# Mutating an antibody Fv against a bacterial DUF3293 protein

The target was a bacterial DUF3293 domain-containing protein.

Target sequence: MPGKVDHGGRASPSVDEWRRWHHETVSDTDPLFAVYEGALVTAQDPANGEWVDPSFECLARTDVAAVLTAYNPGSERRSWAQNEAANAQLRDVLQAAYTDVWQADGFSPDGTWREPGWLVWGMPVDVAVAIAADFRQIAIYYYDTHGVRSVVACSPGDASTA

Starting Fv, with VH and VL each numbered sequentially: VH: QVQLQESGPGLVKPSETLSLTCTVSGSPFIFLDWHWVRQPPGKGLEGLGVIQLNGRTYYNSALMSRVTISKDNSKSQVSLKMSSLTAADTAVYYCAREISKYAMDVWGQGTTVTVSS VL: DIQMTQSPSSLSASLGDRVTISCSASQGIEKDLNWYQQKPDGTVKLLIYYASNLESGVPSRFSGSGSGTDYTLTISSLQPEDIATYYCQQSYSNPFTFGGGTKLEIK

Folding the sequences together gives this model.
């Protein structure tokens, strides 16, 4: 459903500047990295339906995670139906290789911007980048075993990395 | 509470350039797309264009040679410039935010611009 | 740019009437069609997005339907506060474009 906001309740309802708790630095070569750096991300544990912060969950599990989306390939706007179909194709690709795939959401603190995707446990960063690039994405979220989130460029020659 | 407030001159002369600013508060500015829409007296709404979160712009094809939309993320401001004004550009000018519903859910109150010699 | 044709341009109806407003696009727009209400004071509100989804706070007497090129806004039982001009808008491709508007008056 386009525009749904119901599971990012840990975010402050403050103005744009509040997102600074994620990052202050914006790459001047691609303004989308500032959007991704400022976004909140949650994923839904299929065992109990709870939406969790992957940073906390990665630390608790001592595991890595990648968060990928197929929305708006090439940074071109698509209809809701086209984006949902592309995301379903991405889910099928991920599930063919990994059993531990969770529903995920990236969203602005107030939820007015939202981009659904998938969290995949244990996926190496280079594999995640390659899959996302096949879906014409410019970046992914990647979480290390200490729960540190990074925005990782899918085209290293063209994009600034934080 | 989200507020969009247009500001700029109310009266401008023909052949001059209109410059309007929309100041946004209570909204995550960098995440969203920002539109300018105008309404001439007694007429309907006419979209002028949009600046998207990634900085890409799209303009009404009838006006694209005269219209520039820009934004300043640090000030949460979106701006409209329209050159070579004529009396036909007299209108109320609105800014509006576009959210992930692909819809303009919050609009400014509008600012009246009169083009007259 | 996608052209949006809206009919009727004006409409007069009695309280309690069922009101239907039509909107036609110059090409298929895959339900990327919004409806807005502009009150006489100039304020604009989103009513319906994606052809049929009611925006939060919009009364249930409003509904939208359609597919392809043809879309409809319906008010099931007209109320005094529904005096306004109604606009459809395609959001399928930029630049977004509006219909010509339907001015609704109550007899």
């Amino acid at each position: 459903m386009p525009g749904k906001v119901d599971h990012g309740g840990r975010a402050s309802p403050s103005v744009d500047e509040w997102r600074r708790w994620h990052h202050e630095t914006v790459s001047d070569t691609d303004p989308l990295f500032a959007v991704y750096e400022g976004a909140l991300v949650t994923a839904q544990d299929p065992a109990n339906g709870e939406w969790v912060d992957p940073s906390f969950e990665c630390l608790a599990r001592t595991d890595v995670a990648a968060v990928l989306t197929a929305y708006n390939p090439g940074s071109e706007r698509r209809s809701w139906a086209q984006n949902e179909a592309a995301n379903a194709q991405l889910r099928d690709v991920l599930q063919a290789a990994y059993t531990d795939v969770w529903q995920a959401d990236g969203f602005s603190p107030d939820g007015t911007w939202r981009e659904p995707g998938w969290l995949v446990w244990g996926m190496p960063v280079d594999v995640a980048v390659a899959i996302a690039a096949d879906f014409r994405q410019i970046a992914i979220y990647y979480y290390d075993t200490h729960g540190v989130r990074s925005v990782v460029a899918c085209s290293p020659g063209d994009a600034s990395t934080a | 509470q989200v507020q969009l407030q247009e500001s700029g001159p109310g009266l401008v002369k023909p052949s001059e350039t209109l410059s309007l600013t929309c100041t946004v508060s209570g909204s995550p500015f960098i995440f969203l797309d920002w539109h300018w829409v105008r309404q001439p007296p007694g007429k309907g709404l006419e979209g002028l264009g949009v600046i998207q979160l990634n900085g890409r712009t799209y303009y009404n094809s009838a006006l694209m040679s005269r219209v520039t939309i820009s934004k300043d993320n640090s000030k949460s401001q979106v701006s409209l410039k329209m050159s070579s004004l004529t009396a036909a550009d007299t209108a109320v000018y609105y800014c509006a935010r576009e959210i992930s519903k692909y819809a303009m859910d919050v609009w400014g109150q509008g600012t009246t611009v009169t083009v007259s010699s | 740019d996608i052209q949006m044709t809206q009919s009727p341009s004006s409409l007069s109806a009695s309280l309690g009437d069922r009101v239907t407003i039509s909107c036609s696009a110059s090409q298929g727009i895959e339900k990327d069609l919004n409806w807005y209400q502009q009150k006489p004071d100039g304020t604009v509100k989103l009513l319906i997005y994606y052809a049929s989804n009611l925006e939060s706070g919009v009364p249930s007497r409003f509904s939208g339907s359609g597919s392809g090129t043809d879309y409809t806004l319906t008010i099931s039982s007209l109320q005094p506060e529904d005096i306004a001009t109604y606009y459809c808008q395609q959001s399928y491709s930029n630049p977004f474009t509006f219909g010509g508007g339907t001015k609704l008056e109550i007899k």

All structures and binding effects described here were computational predictions, not laboratory measurements.

## 1. VH Ile30 to Leu

VH Ile30, in CDR-H1, rested against target Val35 and was changed to Leu. The predicted outcome was a steep decline in binding, so the starting design remained the parent. The variant could not be placed reliably on the target, leaving no contacts to interpret. Isoleucine's beta-branched shape may have mattered, since leucine is similarly hydrophobic.

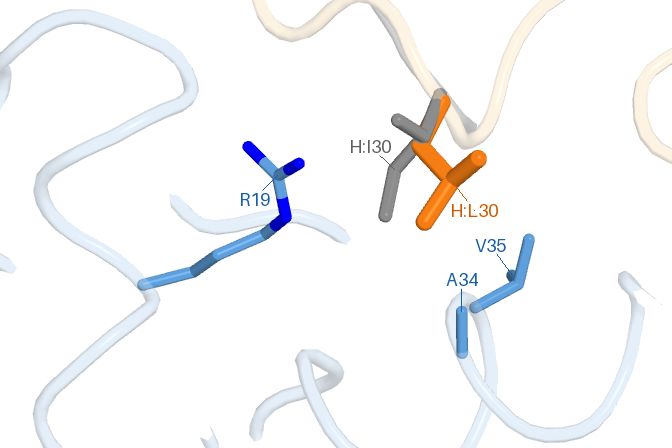
VH Ile30 to Leu overlaid on the parent's pose, with the old side chain gray, the new one orange, and target Arg19, Ala34 and Val35 blue. These views use one predicted model apiece and draw its polar contacts as dashes; a bond that most other predictions lack is treated as absent in the text.

## 2. VH Leu32 to Asn

VH Leu32, also in CDR-H1, lay against target Thr112 and Trp113. Following its mutation to Asn, the complex showed improved predicted binding, and this variant became the parent. The Asn gave up those nonpolar contacts and hydrogen-bonded to target Thr112, suggesting that a polar partner suited the threonine better.

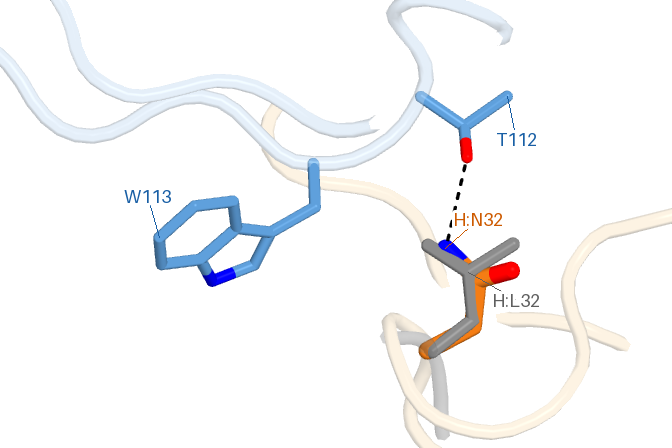
VH Leu32 to Asn beside target Thr112 and Trp113.

## 3. VH Asn54 to Ser, VH Tyr102 to Gln and VL Phe96 to Leu

VH Asn54 touched target Leu32 and hydrogen-bonded to the Ser75 backbone. VH Tyr102, in CDR-H3, lay across target Arg77, Ser79 and Trp80, bonding to Asn83 and the Arg78 backbone. VL Phe96 grazed target Arg77.

With Ser, Gln and Leu in their respective places, the variant looked like a better binder in the prediction and became the parent. VH Ser54 retained only the target Leu32 contact, VH Gln102 kept the bond to target Arg78, and VL Leu96 settled against target Arg77. VH Leu53 lost contact with target Leu32 and Trp113. The aromatic rings were apparently dispensable here, but no single mutation could be credited.

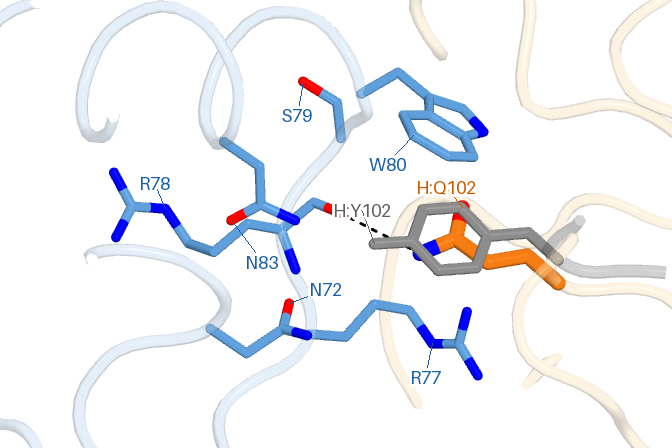
VH Tyr102 to Gln among target Arg77, Arg78, Ser79, Trp80 and Asn83.

## 4. VH Leu53 to Val

VH Leu53, in CDR-H2, leaned on target Val35. The model estimated that shortening it to Val diminished binding, so Leu stayed. The Val still reached the same residue, and the contacts did not explain the decline.

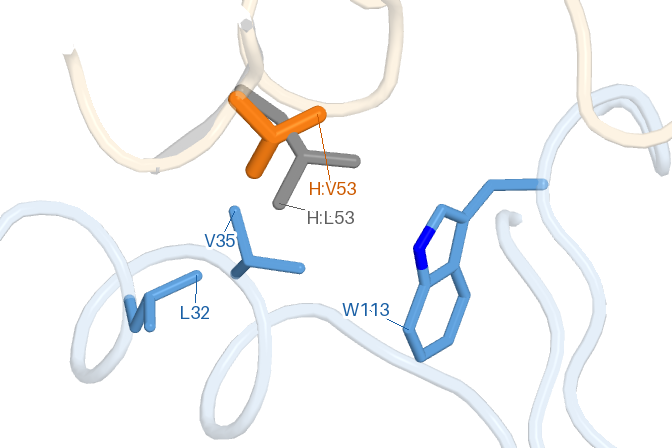
VH Leu53 to Val near target Leu32, Val35 and Trp113.

## 5. VH Gln52 to Leu

VH Gln52, which brushed target Ser75 from CDR-H2, was replaced with Leu. The predicted outcome was essentially no change, and the parent was kept. The Leu skimmed target Ser75 and Arg77, while VH Leu53 regained target Trp113. The glutamine's amide probably contributed little.

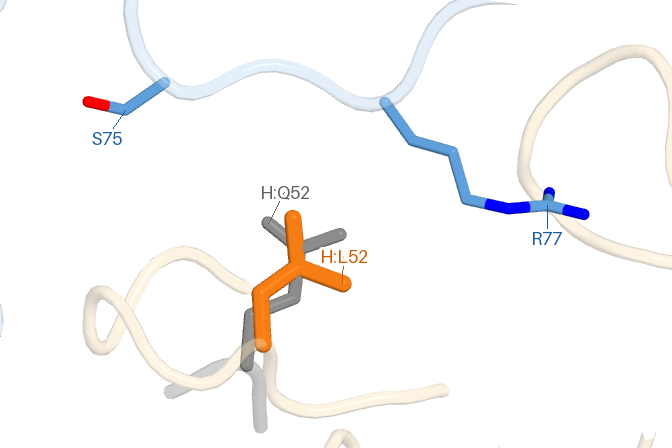
VH Gln52 to Leu with target Ser75 and Arg77.

## 6. VH Phe31 to Arg

VH Phe31, in CDR-H1, nestled among target Val35, Gly38, Ala39, Ser108, Pro109 and Trp113. Following its mutation to Arg, the modelled complex showed severely impaired binding, and the variant was dropped. No dependable binding arrangement emerged. Putting a charge into this largely nonpolar pocket likely carried a heavy desolvation cost, besides removing the ring.

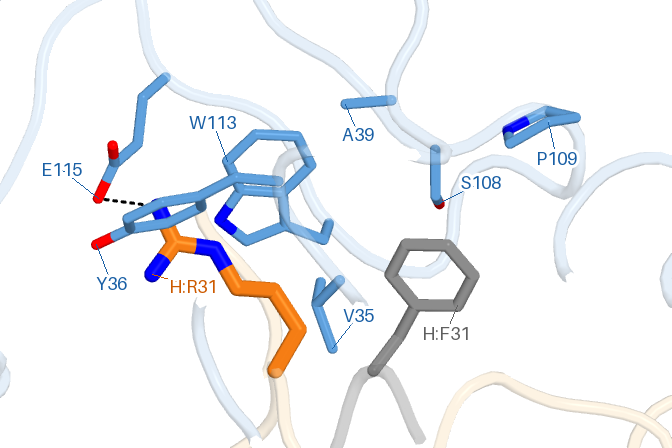
VH Phe31 to Arg amid target Val35, Ala39, Ser108, Pro109 and Trp113.

## 7. VL Ser93 to Thr

VL Ser93, in CDR-L3, had no consistent contact with the target. The Thr variant looked neither better nor worse than the parent in the prediction and was not adopted. Thr made no lasting contact either, so its extra methyl presumably had nothing to engage.

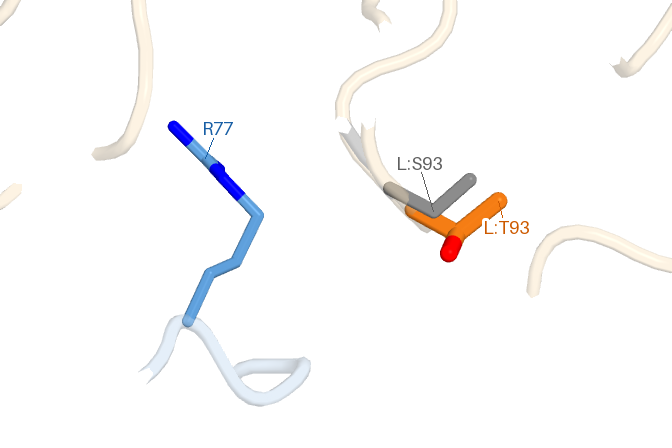
VL Ser93 to Thr near target Arg77.

## 8. VL Pro95 to Leu

VL Pro95, also in CDR-L3, likewise lacked a stable target contact. The model estimated that changing it to Leu boosted binding, and this variant became the parent.

The Leu did not engage the target itself. However, VH Arg56 gained hydrogen bonds to the backbone of target Gly74 and Ser75, and the VL Ser93 backbone bonded to target Arg77. In exchange, VH Leu53, VH Ser54 and VL Glu30 lost their hold on target Val35, Leu32 and Ser79, respectively. Removing proline's backbone constraint may have let the loop and its neighbors settle more favorably.

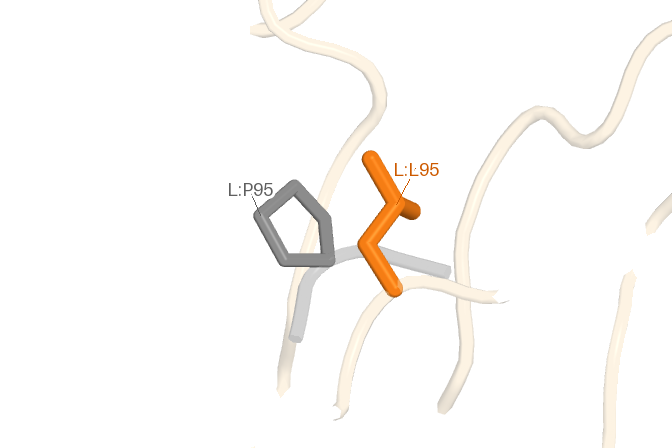
VL Pro95 to Leu, with no target residue near enough to draw.

## 9. VH Phe31 to Ile

VH Phe31, still in its pocket between target Val35, Pro109 and Trp113, was changed to Ile. The predicted outcome was a decline, and Phe was retained. The Ile touched target Trp18, Val35 and Trp113 but missed Gly38, Ala39, Ser108 and Pro109. Its neighbors shifted too, VH Pro28 from target Asp110 to Trp18, and VH Ile30 from target Ala34 and Val35 to Pro31. A smaller hydrophobic residue apparently could not seat the loop as the ring had.

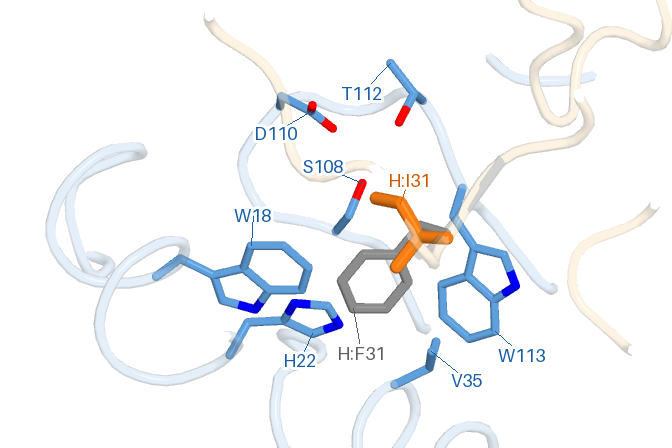
VH Phe31 to Ile near target Trp18, Val35 and Trp113, with the parent overlaid on the variant's pose.

## 10. VH Phe31 to Ile, VH Glu98 to Tyr and VL Leu96 to Pro

VH Phe31 filled its pocket, VH Glu98 in CDR-H3 formed a salt bridge with target Arg77, and VL Leu96 grazed that arginine. Following mutation to Ile, Tyr and Pro, respectively, predicted binding was greatly impaired, and the parent stood. The model found no convincing placement. Ile alone had done less harm, so the lost salt bridge, the new proline or both probably added to the damage.

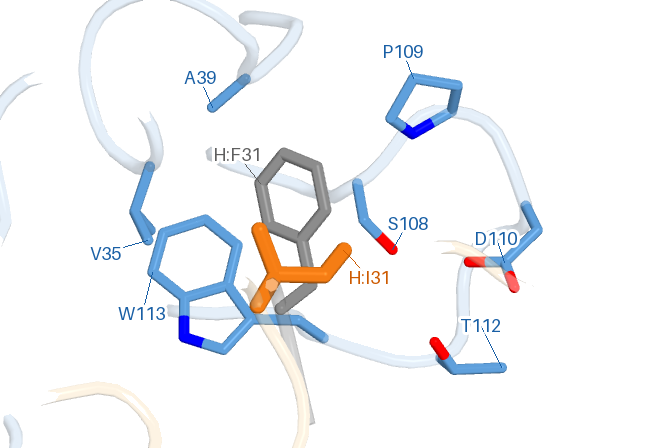
VH Phe31 to Ile overlaid on the parent's pose, near target Val35, Pro109 and Trp113.

## 11. VH Gln52 to Ala

In this parent, VH Gln52 only just reached target Arg77. The Ala variant looked like an equivalent binder in the model and was not carried forward. VH Ala52 and Val50 met target Arg77, VH Asp33 formed a salt bridge with it, and VH Leu53 regained target Val35. Meanwhile, that arginine lost its contact with VH Gln102 and its bonds to the VL Ser91 and Ser93 backbones. The gains and losses plausibly cancelled.

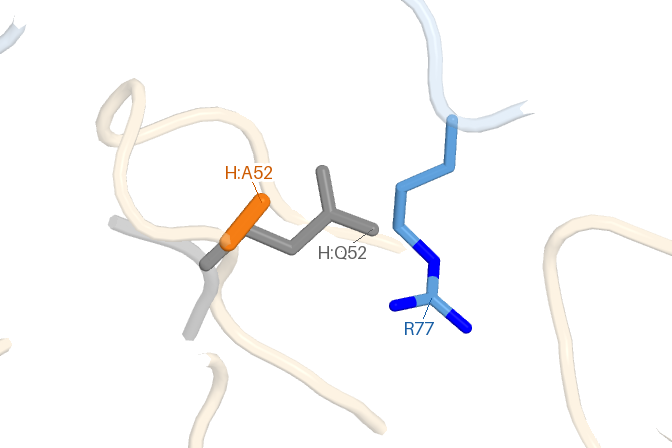
VH Gln52 to Ala beside target Arg77.

## 12. VH Arg56 to Phe, VL Asp32 to Ile and VL Leu96 to Gln

VH Arg56, in CDR-H2, bonded to the backbone of target Gly74 and Ser75 and lay along Glu76. VL Asp32, in CDR-L1, brushed target Ser79 and Trp80, and VL Leu96 brushed target Arg77. The model estimated that substituting Phe, Ile and Gln sharply diminished binding, so none was kept.

The Phe merely skimmed target Gly74 through Glu76, the Ile rested on target Ser79, and the Gln grazed target Arg77. Losing the VH Arg56 hydrogen bonds was a plausible cause, though it was not isolated.

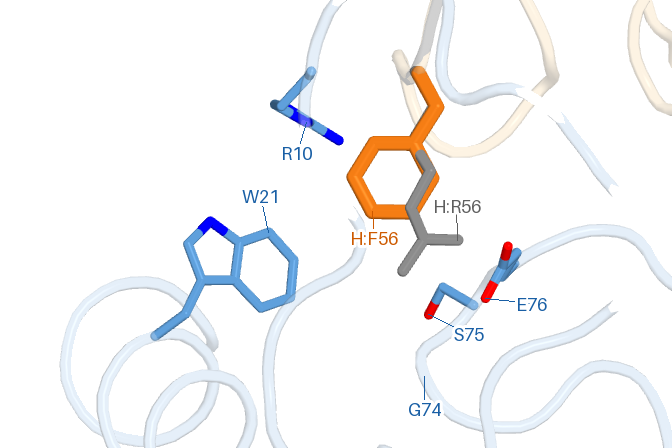
VH Arg56 to Phe near target Gly74, Ser75 and Glu76, with the parent overlaid on the variant's pose.

## 13. VH Gln102 to Glu

VH Gln102, which touched target Arg77 and bonded to the Arg78 backbone, was changed to Glu. The predicted result was weaker binding, so Gln stayed. The Glu kept the contact but lost the bond, although VL Glu30 regained its bond to target Ser79. Tyr and Gln can both donate a hydrogen bond to a backbone carbonyl, whereas charged Glu cannot, which likely explained the difference.

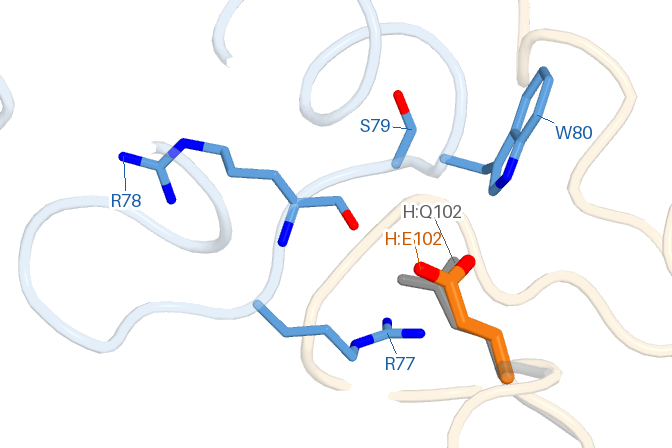
VH Gln102 to Glu near target Arg77 through Trp80, with the parent overlaid on the variant's pose.

## 14. VL Leu96 to Glu

VL Leu96, in CDR-L3, made glancing contact with target Arg77. Following its mutation to Glu, computed binding was about the same, and the parent was retained. The Glu formed a salt bridge with that arginine, VL Asn94 gained hydrogen bonds to it, and VH Ser54 regained target Leu32. The cost of desolvating another carboxylate may have offset these additions.

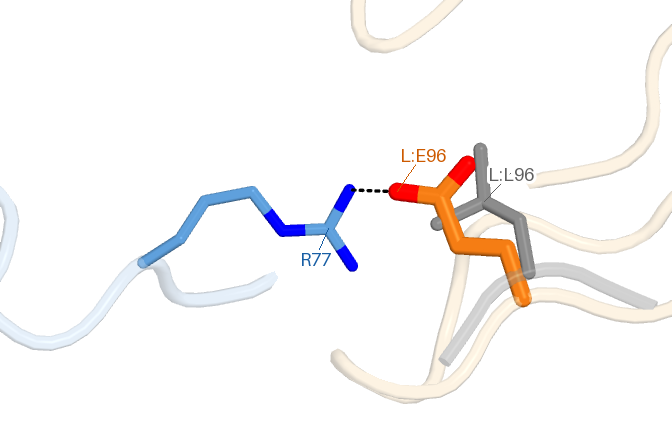
VL Leu96 to Glu beside target Arg77, with the parent overlaid on the variant's pose.

## 15. VH Ile30 to Trp, VH Arg56 to Tyr and VL Tyr50 to Lys

VH Ile30 sat against target Ala34 and Val35, VH Arg56 held the target loop from Gly74 to Glu76, and VL Tyr50 in CDR-L2 rested on target Trp80. The variant carrying Trp, Tyr and Lys looked like a far worse binder in the prediction and was discarded. Its position on the target was too uncertain to interpret. Each mutation disturbed an existing contact, so any could have contributed.

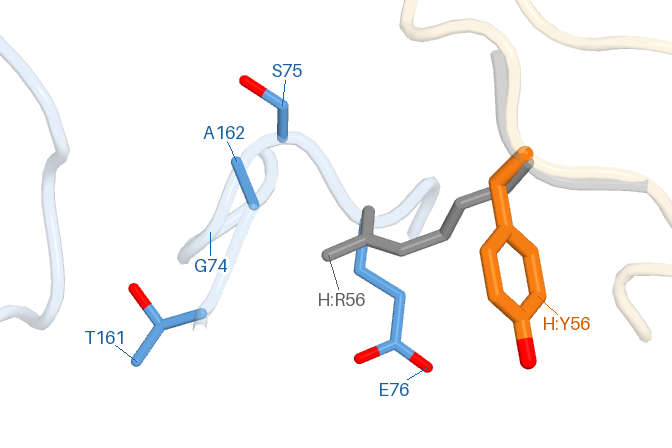
VH Arg56 to Tyr overlaid on the parent's pose, near target Gly74, Ser75 and Glu76.

## 16. VL Tyr92 to Phe

VL Tyr92, in CDR-L3, lay against target Ser79. The model estimated that changing it to Phe left binding much the same, and Tyr stayed. Phe made the same contact, suggesting that the hydroxyl was unnecessary.

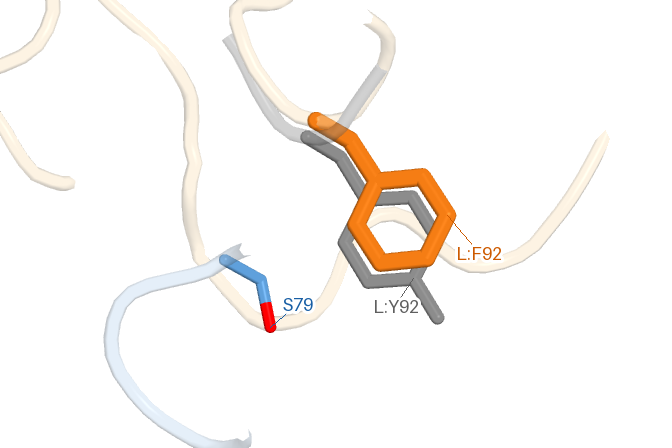
VL Tyr92 to Phe beside target Ser79.

## 17. VH Ser54 to Pro, VH Arg56 to Lys and VL Asp32 to Tyr

VH Ser54 lightly touched target Pro31, Leu32 and Ser75, VH Arg56 bonded to target Gly74 and Ser75, and VL Asp32 grazed target Ser79 and Trp80. They were changed to Pro, Lys and Tyr. The predicted outcome was a large decline, and the parent stood. No trustworthy complex emerged. Proline may have distorted CDR-H2, Lys may have failed to reproduce arginine's bonds, or Tyr may have crowded the interface.

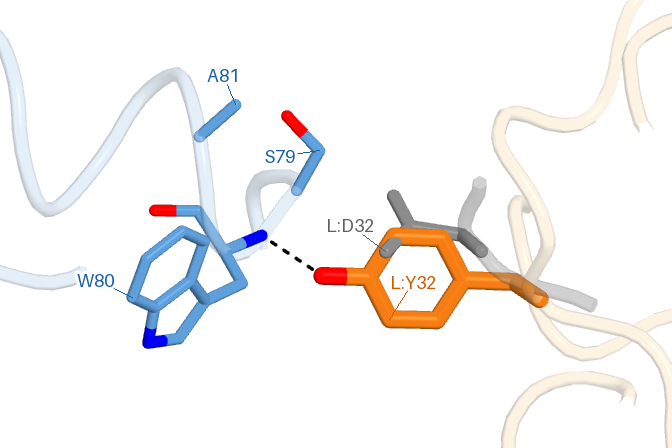
VL Asp32 to Tyr near target Ser79, Trp80 and Ala81.

## The resulting design and what the predictions favored

The best design was variant 8, predicted to bind far better than the start. It carried VH Leu32 to Asn, VH Asn54 to Ser, VH Tyr102 to Gln, VL Pro95 to Leu and VL Phe96 to Leu.

Final sequence: VH: QVQLQESGPGLVKPSETLSLTCTVSGSPFIFNDWHWVRQPPGKGLEGLGVIQLSGRTYYNSALMSRVTISKDNSKSQVSLKMSSLTAADTAVYYCAREISKQAMDVWGQGTTVTVSS VL: DIQMTQSPSSLSASLGDRVTISCSASQGIEKDLNWYQQKPDGTVKLLIYYASNLESGVPSRFSGSGSGTDYTLTISSLQPEDIATYYCQQSYSNLLTFGGGTKLEIK

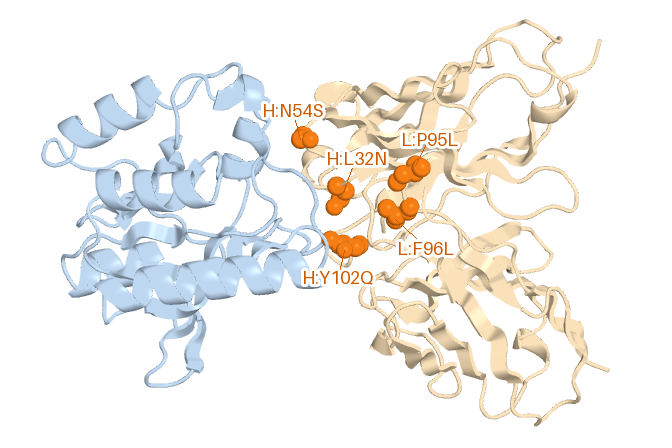
The whole final complex, with the target pale blue, the binder pale orange and the mutated side chains as orange spheres.

The confidently modelled interface centered on two areas. Around target Val35 and Trp113, the predictions favored an aromatic ring at VH Phe31, flanked by beta-branched VH Ile30 and polar VH Asn32. Nearby, VH Arg97 paired with target Asp110, VH Ile99 touched target Thr112, and VH Ser100 bonded to the backbone of target Thr112 and Arg114, though these positions were never varied.

Along target Gly74 to Trp80, the favored design relied mostly on polar partners. VH Glu98 and the VL Ser91 and Ser93 backbones held target Arg77, while VH Arg56 and Gln102 offered hydrogen-bond donors to the target backbone. VL Tyr50 and Tyr92 laid rings against target Trp80 and Ser79. Behind these contacts, Leu was favored over Pro at VL position 95.

The predictions argued against Arg or Ile in place of VH Phe31, Leu for VH Ile30, Val for VH Leu53 and Glu for VH Gln102. Replacing VH Arg56, VH Glu98 or VL Tyr50 also looked risky, although these were only changed alongside other residues. VH Gln52 and VL Tyr92, Ser93 and Leu96 tolerated the single mutations tried, but adding another salt bridge to target Arg77 brought no predicted gain.